# Fitting a nanobody to a Pseudomonas DUF7668 domain

How can a binder cover greasy side chains while satisfying the polar groups around them? This site on a DUF7668 domain-containing protein from an unclassified Pseudomonas presents both, across helices, strands and loops. Every structure and binding effect described here is computed, not measured.

Target sequence: MDVDPPLQQQIRELVNALVTADYATLCAEGWLGRLRQDDVQLCLHEYGATLVAPPPAFIDSIERYAYQDGSGLHLDVPLWTAEEGLSDLTLSLQVLFEGDRPQLQMLDLHVL

Starting nanobody: EVQLVESGGGLVQAGGSLRLSCVASGITISDNIMAWYRQPPGNERDWVATIYDSWLFYADSVKGRFTVSRDNAKNTLYLQMNSLEPEDTATYYCWDFDNAIWGQGTLVTVSS

Folding the sequences together gives this model.
């Protein structure tokens, strides 16, 4: 029986994988969801800044909402870059309450 | 052997308060994704509130009036319902996502 880490820890690991370009982990964990690696890489390349690890307190800045039918959560995570610090580049995540465990997935990567 | 048992429902006048309890047996709920749903007479079951890690989520219709909480020592989930309105009349169900199990429900009737 595998025990999933707390949601906040899973978010930290997902962001770290994105920052370190660890697409193998993003794929293996199912965290890419329906996004293609090529599309994520293109978005990051076009943005042109260098992702860095956020400060540990970044969890407090995540905007969080539940879907009104109770089926999941939507999270908007501001990313950090070496050039800007807190950037306009935003990672949207969802957590779906399907099957026998919650499923954390990237939804979108966009500029505000 | 695994069950959730709700209690605390009853008849209350509009503007009143009730606290619902959901006692779990055969499982520990301290780290589980837990939710309250309600089924108004003649209607489908609607999501009310979710607790996941330290995060709390509420349907728009109850936000500011209802509070979900958990007492790990008593293995109990609570729903504090304040400023009750006739539209809150429903059977309230406790739901444990991790174990995929519903309680039997407790009826709340809010008179005008």
């Amino acid at each position: 029986m595998d025990v999933d880490p707390p949601l906040q820890q899973q978010i930290r690991e997902l962001v770290n994988a994105l920052v370190t370009a660890d697409y193998a982990t993003l794929c293996a964990e199912g965290w890419l969801g329906r996004l293609r690696q090529d599309d994520v890489q293109l978005c990051l390349h076009e943005y042109g800044a260098t992702l860095v690890a956020p400060p540990p307190a970044f969890i407090d800045s995540i905007e969080r909402y539940a879907y009104q039918d109770g089926s999941g959560l939507h999270l908007d995570v501001p990313l950090w870059t070496a050039e800007e610090g807190l950037s306009d580049l935003t990672l949207s995540l969802q957590v779906l309450f399907e099957g026998d465990r919650p499923q954390l997935q990237m939804l979108d990567l966009h500029v505000l | 052997e695994v069950q959730l048992v709700e209690s605390g429902g009853g008849l209350v006048q509009a503007g009143g308060s009730l606290r619902l309890s959901c006692v779990a047996s055969g499982i520990t709920i301290s780290d589980n994704i837990m939710a309250w749903y309600r089924q108004p007479p003649g209607n489908e079951r609607d999501w009310v509130a979710t607790i996941y890690d330290s995060w709390l989520f509420y349907a728009d219709s109850v936000k500011g009036r209802f509070t979900v909480s958990r007492d790990n020592a008593k293995n109990t989930l609570y729903l504090q319902m304040n400023s009750l309105e006739p539209e809150d009349t429903a059977t309230y169900y406790c739901w444990d996502f991790d174990n995929a199990i519903w309680g039997q429900g407790t009826l709340v009737t809010v008179s005008s």

Numbering runs sequentially along each chain, without an antibody scheme. Each trial makes substitutions in the parent, the best nanobody so far, and is judged against it.

## CDR2 and its neighbouring loops

Problem 1. Binder Ile33 touches target Phe97 and Pro102; binder Asp53 touches target Pro6 and Leu7, hydrogen-bonding to the latter's backbone. Tell me what p.Ile33Leu + p.Asp53Asn does to predicted affinity.

Solution. It lowers it sharply. No reliable pose emerges, so contacts cannot show which substitution is responsible.

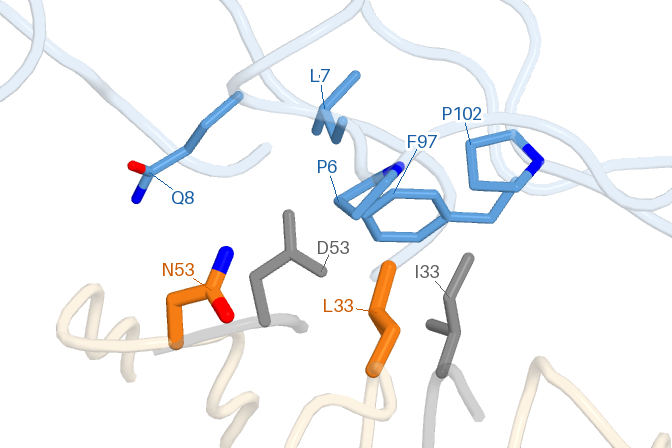
Substitutions p.Ile33Leu + p.Asp53Asn, with old side chains gray, new ones orange, and target Pro6, Leu7, Gln8, Phe97 and Pro102 blue. Throughout, dashed lines are the polar contacts of just the one model drawn; the description keeps to bonds found in a majority of the models.

Problem 2. Binder Thr50, in CDR2, makes no consistent contact. Does p.Thr50Arg disrupt association with the target?

Solution. No, predicted association is promoted, and this variant becomes the parent. Arg50 hydrogen-bonds to the target's Gly70 backbone and rests against its Phe97, although binder Trp47 loses target Asp69. Arginine's length probably bridges a gap that threonine cannot.

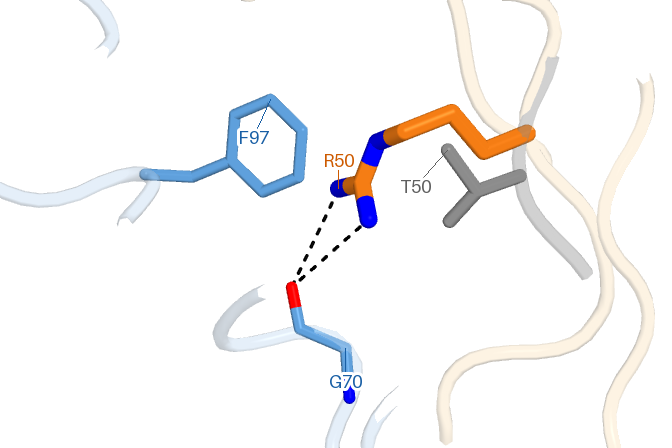
Substitution p.Thr50Arg with target Gly70 and Phe97.

Problem 3. Binder Tyr52 touches target Leu7, Phe97 and Pro102; binder Phe57 covers target strand residues Arg64, Ala66 and Leu73. Does binding get worse or better with p.Tyr52Phe + p.Phe57Met?

Solution. Much worse, by prediction, with no dependable pose. Losing the hydroxyl at 52, the ring at 57, or both could be the cause.

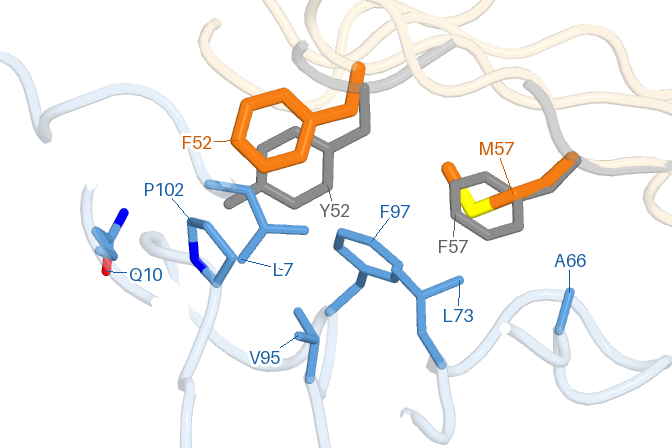
Substitutions p.Tyr52Phe + p.Phe57Met, overlaid on the parent's pose, with target Leu7, Ala66, Leu73 and Phe97.

Problem 4. Binder Phe57 covers the strands, while the binder's Phe97, in CDR3, meets target Phe97, Asp100, Arg101 and Pro102. Predict the direction in which p.Phe57Asp + p.Phe97Lys shifts affinity.

Solution. Steeply downward, in the prediction, and the binder's placement becomes uncertain. Charges are plausibly poor replacements for rings that cover nonpolar surface.

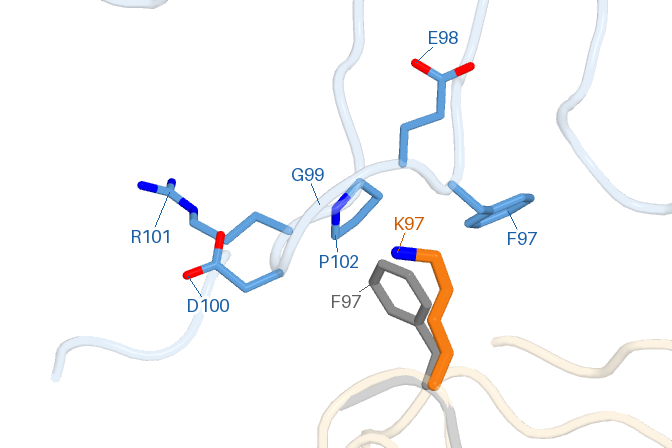
Substitution p.Phe97Lys, overlaid on the parent's pose, with target Phe97 through Pro102.

Problem 5. Binder Ile33, in CDR1, meets target Phe97 and Pro102, and binder Phe57 meets the strands. State how p.Ile33Thr + p.Phe57Leu alters the interaction.

Solution. The modelled interaction is greatly diminished, leaving no trustworthy pose. Both substitutions trim hydrophobic surface, which may loosen the fit.

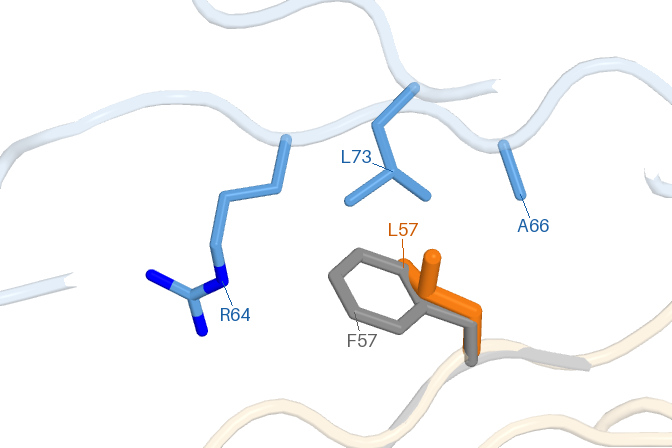
Substitution p.Phe57Leu, overlaid on the parent's pose, with target Arg64, Ala66 and Leu73.

Problem 6. Binder Arg50 reaches the target's Gly70 backbone and Phe97. Tell me what p.Arg50Lys does to affinity.

Solution. It lowers predicted affinity greatly. Lys50 keeps target Phe97 but loses the Gly70 bond. Binder Trp47 loses its contact with target Gln68, and binder Asp60 its backbone bond to that residue. New contacts from binder Tyr52 to target Leu73 and binder Asp53 to target Gln8 do not compensate. Arginine's forked tip apparently offers something that charge alone cannot.

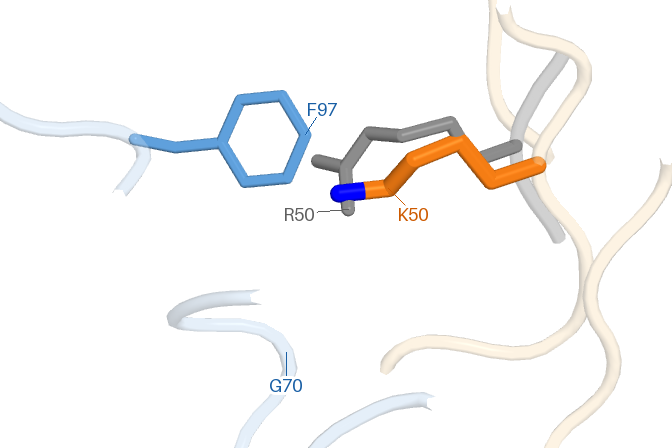
Substitution p.Arg50Lys with target Gly70 and Phe97.

Problem 7. Binder Phe57 lies on the strands, and binder Phe97 on the target loop around Arg101. Does p.Phe57Leu + p.Phe97Tyr disrupt association?

Solution. Yes, predicted association is severely disrupted, and no convincing pose remains. The added hydroxyl's effect cannot be separated from that of the lost ring.

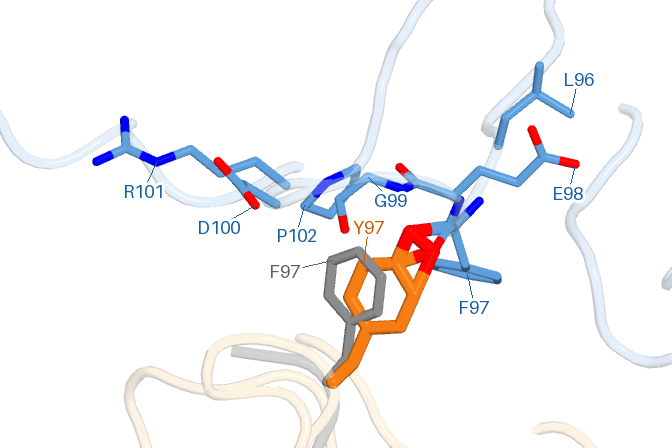
Substitution p.Phe97Tyr with target Leu96 through Pro102.

## The target's helix and strands

Problem 8. Binder Ser54 hydrogen-bonds to Gln8 on the target's helix; binder Phe57 touches target Arg64, Ala66 and Leu73. Can you tell whether p.Ser54Asn + p.Phe57Arg makes binding worse or better?

Solution. Far worse, the prediction says, without a settled pose. An arginine beside target Arg64 may be repelled, though Asn54 could also contribute.

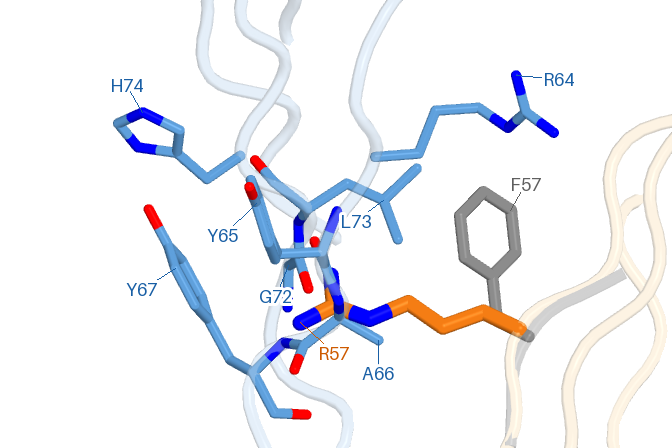
Substitution p.Phe57Arg, overlaid on the parent's pose, with target Arg64, Ala66 and Leu73.

Problem 9. Binder Asp53 touches target Pro6 and hydrogen-bonds to the target's Leu7 backbone. Predict which way p.Asp53Glu shifts affinity.

Solution. Upward; predicted affinity rises, and Glu53 joins Arg50 in the parent. It touches target Pro6 and Leu7 and bonds to the backbones of both Leu7 and Gln8. A helix's first turn exposes amide groups that welcome a carboxylate, and the extra methylene probably improves the reach.

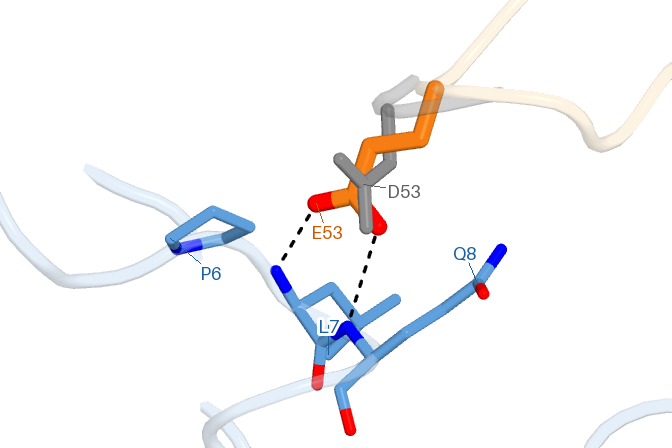
Substitution p.Asp53Glu with target Pro6, Leu7 and Gln8.

Problem 10. Binder Phe57 still covers target Arg64, Ala66 and Leu73. State how p.Phe57Leu alone alters the interaction.

Solution. The computed interaction is greatly diminished, with no reliable pose. The strands seem to need a broad, flat ring, beyond mere hydrophobicity. This substitution could account for trials 5 and 7, leaving its partners there unjudged.

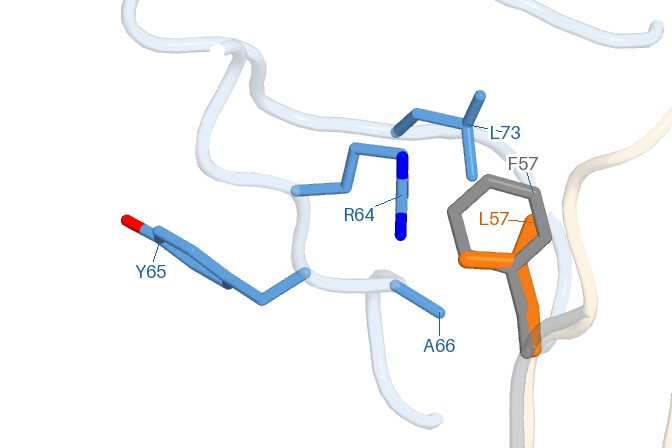
Substitution p.Phe57Leu with target Arg64, Tyr65, Ala66 and Leu73.

Problem 11. Binder Glu53 bonds to the backbone of target Leu7 and Gln8. Tell me what p.Glu53Arg does to affinity.

Solution. It lowers predicted affinity drastically and leaves the pose in doubt. Arginine presumably brings hydrogen-bond donors and positive charge to a helix end that prefers acceptors and negative charge.

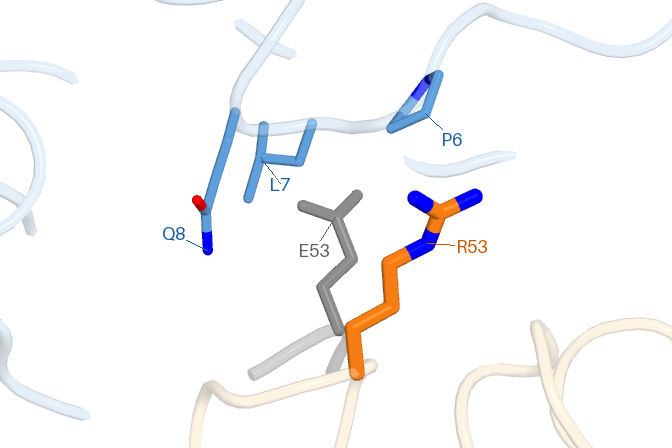
Substitution p.Glu53Arg, overlaid on the parent's pose, with target Pro6, Leu7 and Gln8.

## The target loop around Gln68

Problem 12. Binder Ala59, in CDR2, only grazes target Gln68. Does p.Ala59Tyr disrupt association?

Solution. Yes, modelled association is badly disrupted. Tyr59 rests against target Gln68, and binder Trp47 gains a bond to that residue's backbone. However, binder Arg50 loses its bond to target Gly70, binder Ile33 loses target Phe97, and binder Trp55 loses target Ile59. The added bulk may nudge the whole interface out of place.

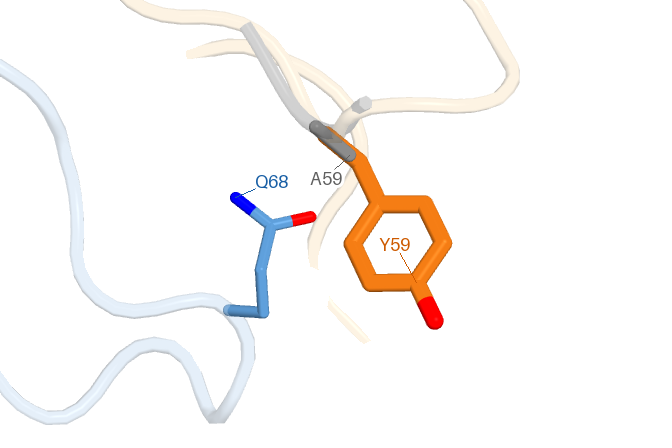
Substitution p.Ala59Tyr with target Gln68.

Problem 13. Binder Arg50 spans target Gly70 and Phe97. Is binding worse or better with p.Arg50Trp?

Solution. It is expected to be much worse, and no credible pose appears. A rigid indole probably cannot reproduce arginine's reach to the backbone.

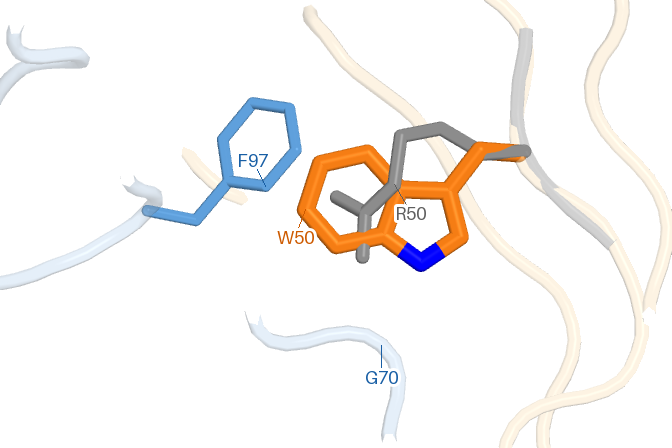
Substitution p.Arg50Trp, overlaid on the parent's pose, with target Gly70 and Phe97.

## The surface around target Leu7

Problem 14. Binder Trp55, in CDR2, nestles among target Leu7, Gln8, Ile11, Ile59, Ile62, Arg64 and Leu75. Predict the direction in which p.Trp55Ile shifts affinity.

Solution. Downward; predicted affinity plunges, and the pose is unresolved. Isoleucine is likely too small to fill this mostly greasy hollow between helices and strands.

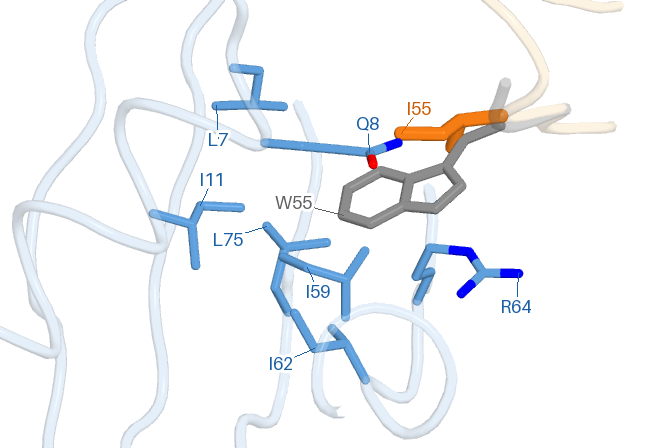
Substitution p.Trp55Ile, overlaid on the parent's pose, with target Ile11, Ile59, Ile62, Arg64 and Leu75.

Problem 15. Binder Tyr52 lies against target Leu7, Phe97 and Pro102. State how p.Tyr52Lys alters the interaction.

Solution. The predicted interaction is severely diminished, with no dependable placement. Burying a charge among these nonpolar residues is probably costly.

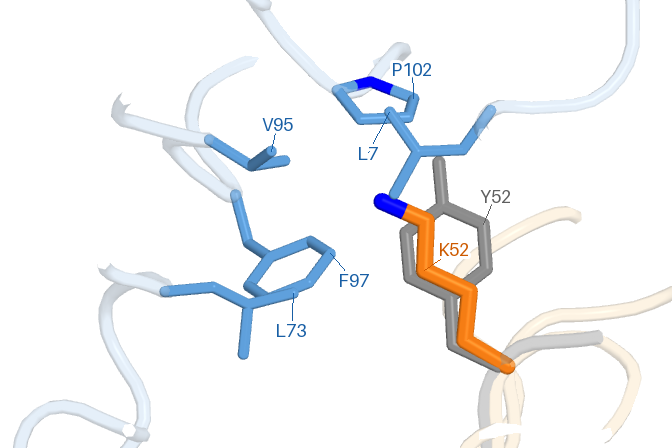
Substitution p.Tyr52Lys, overlaid on the parent's pose, with target Leu7, Phe97 and Pro102.

Problem 16. Binder Arg50 bonds to target Gly70, and both it and binder Tyr52 touch target Phe97. Tell me what p.Arg50Phe + p.Tyr52Arg does to affinity.

Solution. It lowers computed affinity steeply, and no clear pose results. Exchanging the places of ring and charge plausibly suits neither position, as trials 13 and 15 suggest.

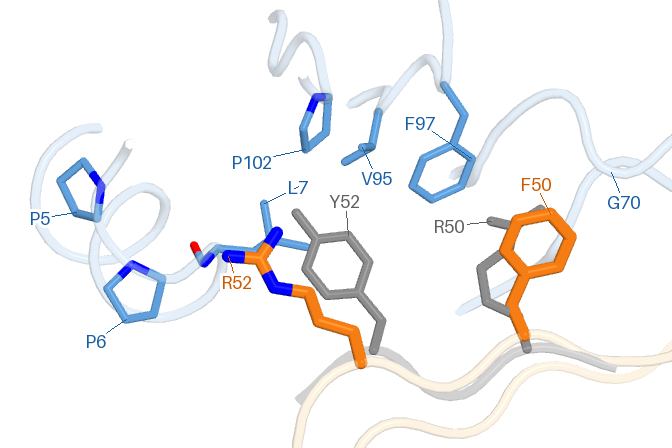
Substitutions p.Arg50Phe + p.Tyr52Arg, overlaid on the parent's pose, with target Leu7, Gly70, Phe97 and Pro102.

Problem 17. Binder Ser54 bonds to target Gln8, and binder Trp55 fills the adjacent hollow. Does p.Ser54His + p.Trp55Tyr disrupt association?

Solution. Yes, predicted association is heavily disrupted, and the pose is uncertain. Tyrosine may underfill the hollow, or histidine may crowd the helix.

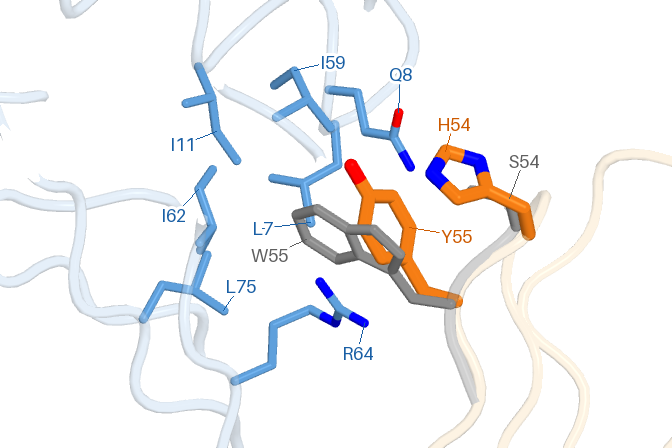
Substitutions p.Ser54His + p.Trp55Tyr, overlaid on the parent's pose, with target Gln8, Ile11, Arg64 and Leu75.

Problem 18. Binder Tyr52 touches target Leu7, Phe97 and Pro102; binder Ala100, in CDR3, has no lasting contact. Can you tell whether binding gets worse or better with p.Tyr52Leu + p.Ala100Lys?

Solution. Better, by prediction, and both substitutions are kept. Leu52 retains target Leu7 and Phe97 but not Pro102, while Lys100 hydrogen-bonds to the target's Gly99 backbone. Binder Glu53 gains packing against target Gln8, and binder Trp55 loses target Leu7. Leucine may preserve the greasy contact while lysine adds an anchor, but neither can be credited alone.

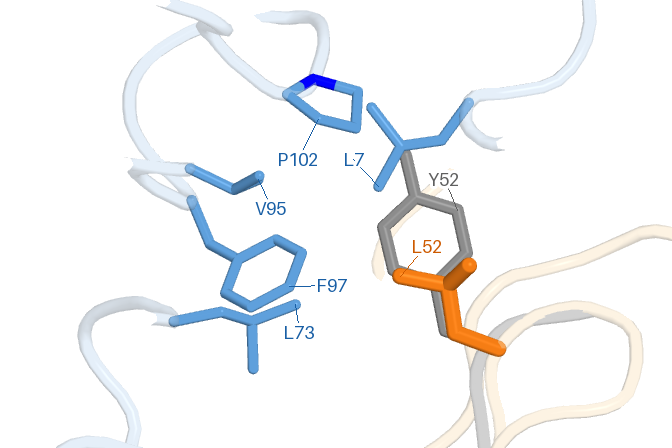
Substitution p.Tyr52Leu with target Leu7, Leu73, Val95, Phe97 and Pro102.

## The whole interface

The best design carries p.Thr50Arg + p.Tyr52Leu + p.Asp53Glu + p.Ala100Lys. It is predicted to bind far better than the starting nanobody, with a confidently modelled interface.

Final sequence: EVQLVESGGGLVQAGGSLRLSCVASGITISDNIMAWYRQPPGNERDWVARILESWLFYADSVKGRFTVSRDNAKNTLYLQMNSLEPEDTATYYCWDFDNKIWGQGTLVTVSS

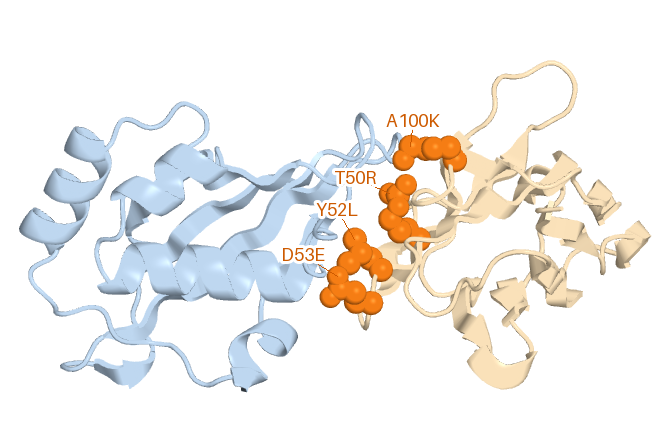
The final complex, with target pale blue, binder pale orange, and side chains that differ from the start as orange spheres.

The predictions favor an interface carried by the binder's CDR2: Trp55 in the hollow, Phe57 across the strands, and an uncharged, hydrophobic residue such as leucine at 52. Around these, they favor long polar side chains that reach target backbone: Arg50 to target Gly70, Glu53 to target Leu7 and Gln8, and possibly Lys100 to target Gly99. Binder Ile33, Trp47, Ser54, Asp60 and Phe97 supply further contacts, though none is tested alone.

They disfavor smaller side chains at binder positions 55 and 57, positive charge at 52 or 53, lysine or aromatic rings at 50, and tyrosine's bulk at 59.